Nanobody binding to a gammaproteobacterial DNA methylase

Our target is a DNA methylase from Gammaproteobacteria, or possibly one domain of it. The site is a largely helical surface, where small and aliphatic side chains lie among charged ones.

Here is the target sequence: MTEKRITAKQLGLATGLAGADEKALFKWLLASFLFGKPIQQAVAERAYRILVEQHGLDTPARLARCSQLELVRLLGHARYVRYDISTADRLLKLSRKLLAEYDGRITAIQRQSIDQHDFAQRLLAFEGIGPKTLEIFMREAQVGLYGGA

And here is the starting binder, a nanobody: QVQLQESGGGLVQAGGSLRLSCTTSGRTSSIDIMSWFRQAPGEEREFVGAINLDDGDTYYADSVKGRFTISRDNAKNTFYLQMNSLKTEDTAVYYCAAMVLLDADDPGDLKKYWGQGTQVTVSS

The two are predicted to dock like this:
Amino acid sequence: MTEKRITAKQLGLATGLAGADEKALFKWLLASFLFGKPIQQAVAERAYRILVEQHGLDTPARLARCSQLELVRLLGHARYVRYDISTADRLLKLSRKLLAEYDGRITAIQRQSIDQHDFAQRLLAFEGIGPKTLEIFMREAQVGLYGGA
Amino acid sequence: QVQLQESGGGLVQAGGSLRLSCTTSGRTSSIDIMSWFRQAPGEEREFVGAINLDDGDTYYADSVKGRFTISRDNAKNTFYLQMNSLKTEDTAVYYCAAMVLLDADDPGDLKKYWGQGTQVTVSS
Repeated sequence: MTEKRITAKQLGLATGLAGADEKALFKWLLASFLFGKPIQQAVAERAYRILVEQHGLDTPARLARCSQLELVRLLGHARYVRYDISTADRLLKLSRKLLAEYDGRITAIQRQSIDQHDFAQRLLAFEGIGPKTLEIFMREAQVGLYGGA
Repeated sequence: QVQLQESGGGLVQAGGSLRLSCTTSGRTSSIDIMSWFRQAPGEEREFVGAINLDDGDTYYADSVKGRFTISRDNAKNTFYLQMNSLKTEDTAVYYCAAMVLLDADDPGDLKKYWGQGTQVTVSS
């Protein structure tokens, strides 16, 4: 059985990521974070669509204004309940660190990075972003950020 | 809508300490993040540190971590940057910045306000 993996096209982000669009990059980072947990793909996709598409949490500023309780409630609607408290906390911390350090812009991380390896190290410094999340993120975001070689 | 004024800059010897102040006025209750940045001649402005006013979390650039500390005094609408163990490479103009996250009139846009800057010179 081949495991299906989430793609930027399935979430409507392919064009935006190709152009390094900030909203597309942030949405894809959120998706990569949700899919990077050991949780069923359908649950993670439902969580993404509830947070981003239904509730408009598509920028770091919008996410950072949520309470932990509100995010836990939304994750519960998606049945993303095994990790709901830790995920809510990590989403808030991720958004707030991005705002504080990088003006809420993933391209600002890139501009401050020496190369793609440094960019990856900076992403891993975000609490809750591990190697799996980074792998998913770079799979689709690399072309817009670093182009074809 | 938010005005910022830095103070406390000056000349200090390497290994010394300085405390910078940032006094805020105007719509100060709307501020979500207070930050410090610095700019040396011929260089781009770089992040130094920030405090998230909602939860009190602080963030620092690696180059200053363990040496610089951000704090606040809400009664005075003042934010501080305590700089210890100063090095010559800390020489720069230091700016405070206030960030207002999303309001009803500007969804998706960040509002960022800057002070005029205060010079810090660290001599060897």

All the structures and binding effects we discuss are computed predictions, and none has been measured. Numbering runs sequentially along each chain, without an antibody scheme.

At the outset, the binder's CDR2 meets target R96 through N52, D54 and D55, while framework F47 rests on target A100 and E101. In CDR3, M99, L101 and L110 gather around target L99, and K112 pairs with target D103. Each variant is made from, and compared with, the best design so far, which we call the parent sequence.

1. We begin with two replacements in CDR3, D to G at position 109 and L to H at position 110. In this model, they appear to leave the binder better at binding the target. D109 has no stable contact, and the glycine only grazes target A61. The histidine keeps the leucine's packing against target L99 and adds a hydrogen bond to target D103. Elsewhere, framework E44 gains a salt bridge to target R111, while binder I33 and L101 loosen from target A100 and L99, respectively. The hydrogen bond may help, but we cannot separate the two replacements. Both are carried forward.

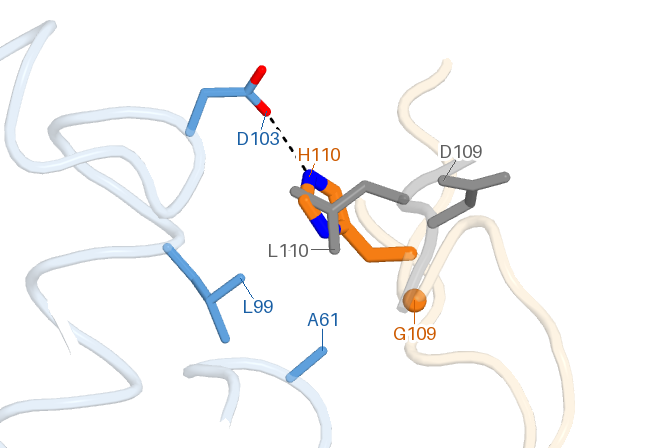
D to G at position 109 and L to H at position 110, with old side chains gray, new ones orange, and target A61, L99 and D103 blue. Here and below, any dashes link polar atoms that lie close in one sampled model; the text goes by what most predictions agree on, which may be fewer bonds.

2. Next come I to V at position 33, in CDR1, and D to N at position 55, in CDR2. For this variant, the predicted affinity declines sharply. I33 brushes target R96, L99 and A100, and valine brushes only A100. Neutral asparagine gives up the aspartate's salt bridge to target R96. Losing that charge is a plausible cause, though the valine may contribute. We keep the parent sequence.

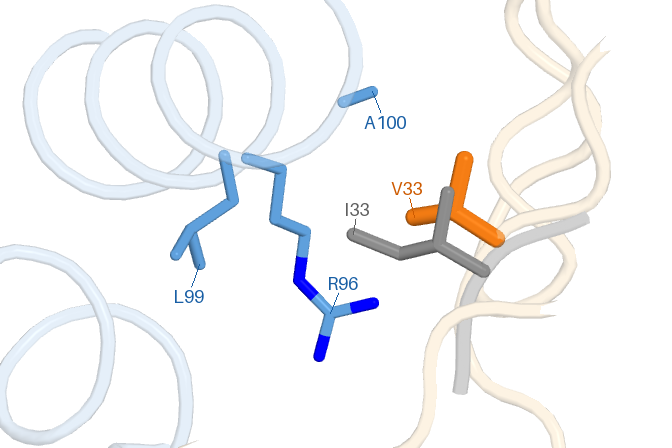
I to V at position 33, beside target R96, L99 and A100.

3. Now take D to E at position 55 alone. The prediction, in summary, is a setback. Glutamate still forms the salt bridge to target R96, but its longer side chain brings negative charge close to target D89. Repulsion there probably explains the result, and the aspartate stays.

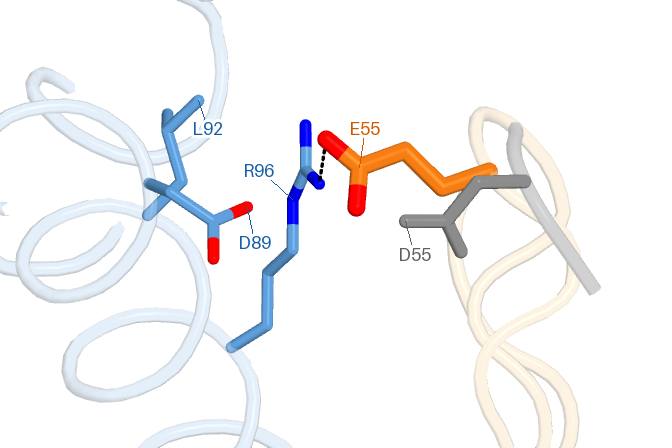
D to E at position 55, with target D89, L92 and R96.

4. In this model, L to V at position 102, in CDR3, appears to leave binding no better or worse. A backbone hydrogen bond to target R65 gives way to light contact with target A61 and R65. Binder D103 and D105 gain salt bridges to target R62 and K23, respectively, and binder L101 regains target L99. However, binder E44 loses its bridge to target R111, and H110 its packing on target L99. The changes may cancel, and we retain the leucine.

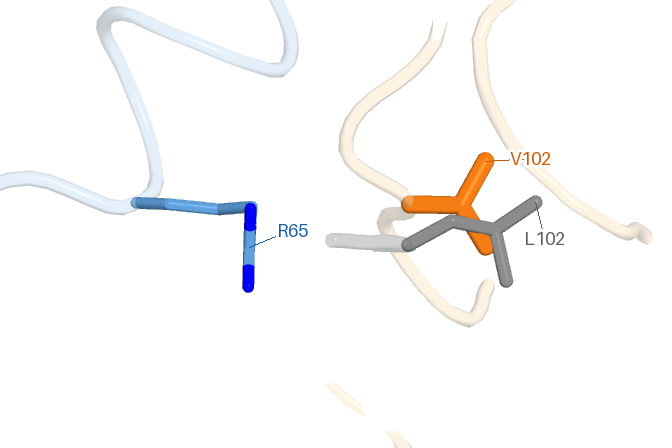
L to V at position 102, next to target R65.

5. For the variant with H to Y at position 110, the computed affinity holds steady. Like histidine, tyrosine lies against target L99. It also rests on target D103 and hydrogen bonds to that residue's backbone. Either polar ring seems to suit this boundary between nonpolar and charged surface. H110 remains.

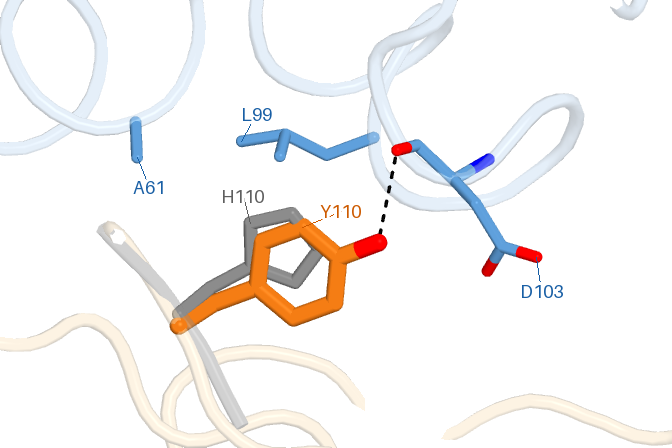
H to Y at position 110, with target A61, L99 and D103.

6. Our summary for A to L at position 50, in CDR2, is a large predicted setback. The alanine just reaches target A100. With leucine, the model cannot place the binder reliably, so we have no new contacts to interpret. Perhaps there is too little room for a bigger side chain. We keep the alanine.

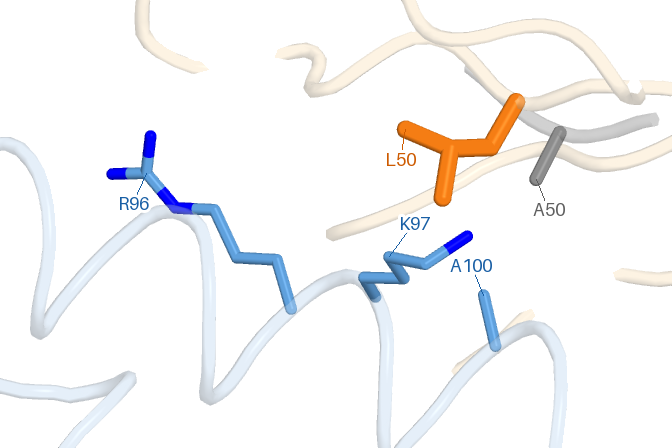
A to L at position 50, near target R96, K97 and A100.

7. With Y to L at position 59, also in CDR2, the modelled binder appears to bind about as well as before. Both side chains lie against target K97, and binder L101 picks up packing on target L99. Leucine can apparently cover the lysine's hydrocarbon stretch without an aromatic ring. The parent sequence is unchanged.

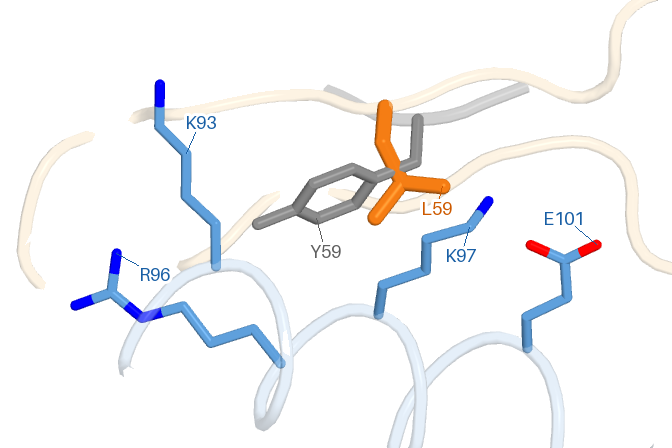
Y to L at position 59, with target K93, R96, K97 and E101.

8. For A to S at position 104, in CDR3, the predicted affinity improves. Both residues make a backbone hydrogen bond to target R62, and the differences lie nearby. Binder L101 settles against target L99, while binder D103 and D105 form salt bridges to target R62 and K23, respectively. Serine may favor a loop shape that presents these neighbors well. We saw the same gains in variant 4, but here no contacts are lost. S104 joins the parent sequence.

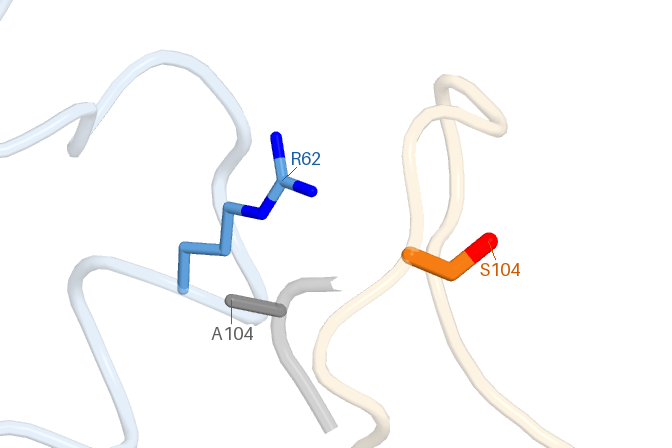
A to S at position 104, beside target R62, with the old binder laid onto the new pose.

9. Further along CDR3, K to N at position 112 amounts to a predicted setback. The lysine's salt bridge to target D103 becomes a hydrogen bond from a neutral amide. The binder's own D103 gains a bridge to target R65, but this apparently does not make up for the lost charge pair. K112 stays.

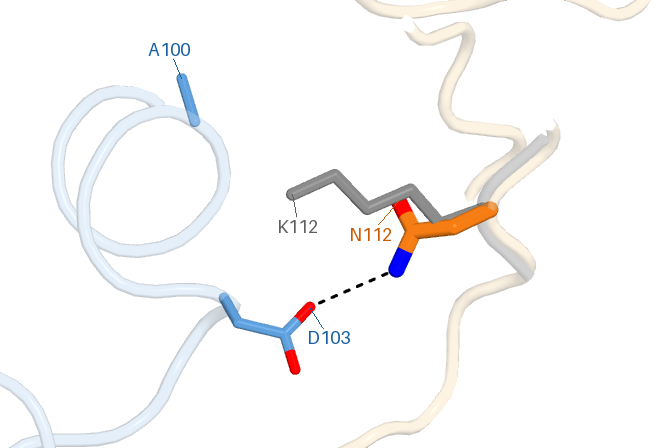
K to N at position 112, with target A100 and D103.

10. Back in CDR2, we have D to T at position 55 together with Y to V at position 59. In this model, they appear to leave the binder far worse at binding. Threonine scarcely meets target R96, and both its position and neighboring D54 lose their salt bridges to it. Valine trades the tyrosine's packing on target K97 for glancing contact with K97 and E101. The lost charge echoes variant 2, but either replacement could be costly. Neither is kept.

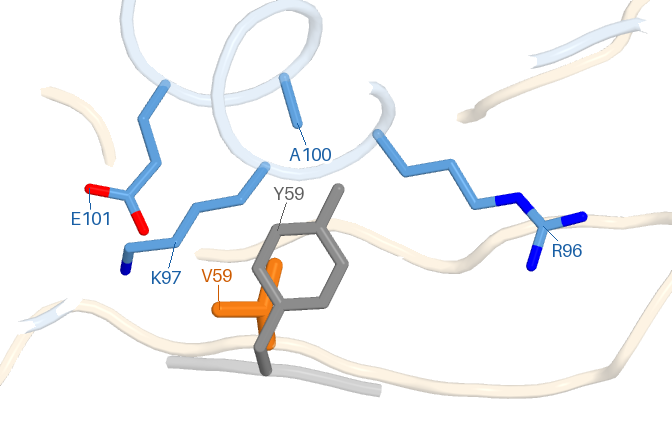
Y to V at position 59, with target R96, K97, A100 and E101.

11. For D to Y at position 105, in CDR3, the expected affinity declines. The aspartate forms salt bridges with target K23 and R62, whereas tyrosine simply leans on R62. This basic patch seems to prefer a complementary charge to a large ring, and we retain D105.

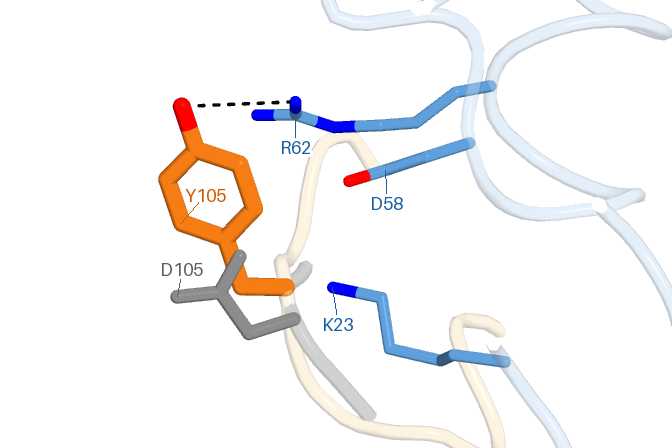
D to Y at position 105, near target K23, D58 and R62.

12. The summary for N to I at position 52, in CDR2, is a predicted improvement. Both residues pack against target R96, so the contacts alone do not explain it. Isoleucine may better match the nonpolar part of the arginine while the nearby aspartates engage its charge. I52 is carried forward.

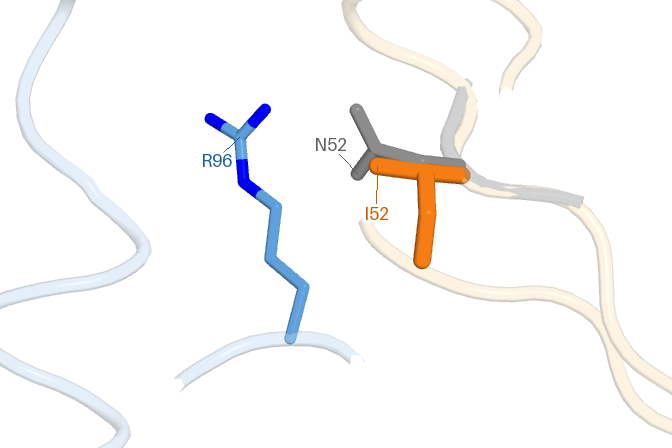
N to I at position 52, beside target R96.

13. In this model, D to E at position 57, in CDR2, appears to make binding neither stronger nor weaker. Either acid only skims target K93, so the extra length probably matters little at this peripheral spot. We keep D57.

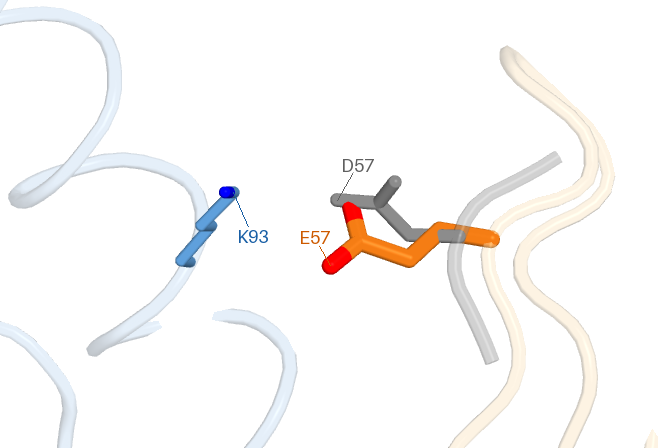
D to E at position 57, next to target K93.

14. For L to N at position 101, in CDR3, the computed affinity falls steeply. Leucine nestles among target A61, A64, R65 and L99, and asparagine retains only R65. Binder M99 also loses target L99, although I33 gains it, and binder D103 and D105 lose their bridges to target R62. A polar amide seems ill suited to this mostly nonpolar patch and may unsettle the loop. The parent sequence stands.

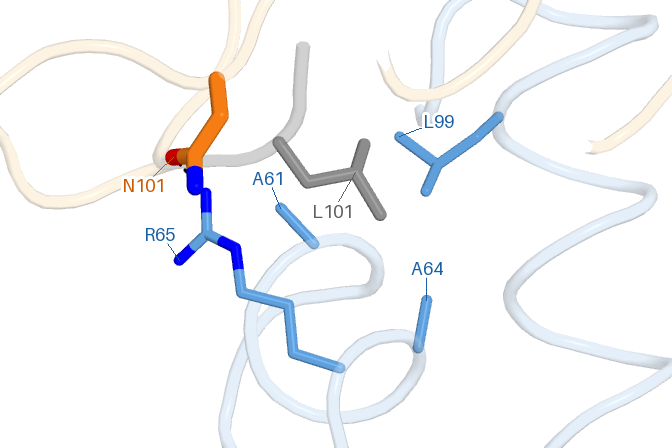
L to N at position 101, with target A61, A64, R65 and L99.

15. At the same spot, L to V at position 101 comes out as a predicted setback. Valine keeps contact with target A61, R65 and L99 and makes a backbone hydrogen bond to R65, but it no longer reaches A64. The penalty is smaller than for asparagine, suggesting that both nonpolar character and reach matter. L101 stays.

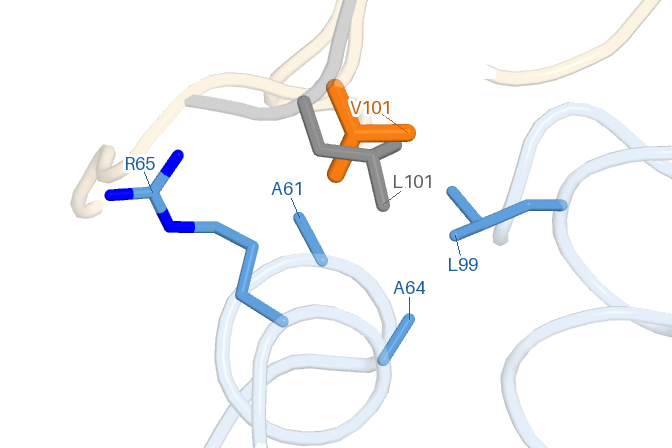
L to V at position 101, with target A61, A64, R65 and L99.

The best design overall is variant 12, which is predicted to bind far better than the starting nanobody and has a confidently modelled interface. It carries N to I at position 52, A to S at position 104, D to G at position 109 and L to H at position 110.

Here is its sequence: QVQLQESGGGLVQAGGSLRLSCTTSGRTSSIDIMSWFRQAPGEEREFVGAIILDDGDTYYADSVKGRFTISRDNAKNTFYLQMNSLKTEDTAVYYCAAMVLLDSDDPGGHKKYWGQGTQVTVSS

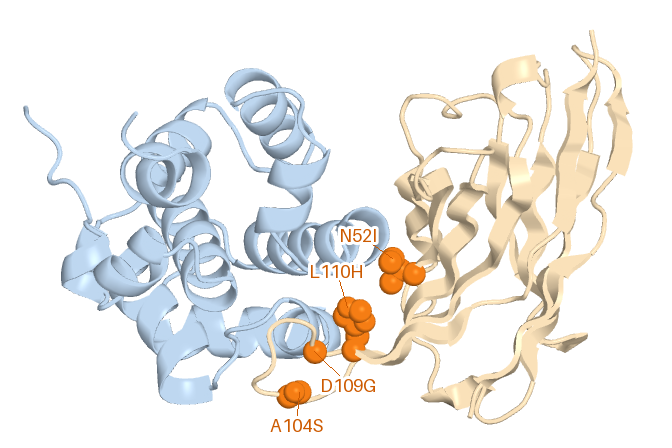
The whole final complex, with the target pale blue, the binder pale orange, and side chains that differ from the start as orange spheres.

So what does this target want from a binder? The predictions favor nonpolar packing flanked by matched charges. For packing, they favor leucine at binder position 101 against target A61, A64, R65 and L99, isoleucine at 52 against target R96, and tyrosine or leucine at 59 against target K97. Binder F47 and M99 also pack, though neither is varied here. Histidine or tyrosine at 110, alongside glycine at 109, combines packing with hydrogen bonding, and serine at 104 appears to support neighboring CDR3 contacts.

For charge, the predictions favor keeping aspartates at 54 and 55 facing target R96, aspartates at 103 and 105 facing the target's K23 and R62 patch, and lysine at 112 facing target D103. They argue against removing the charge at 55, 105 or 112, lengthening the acid at 55, adding bulk at 50, or putting a shorter or polar side chain at 101.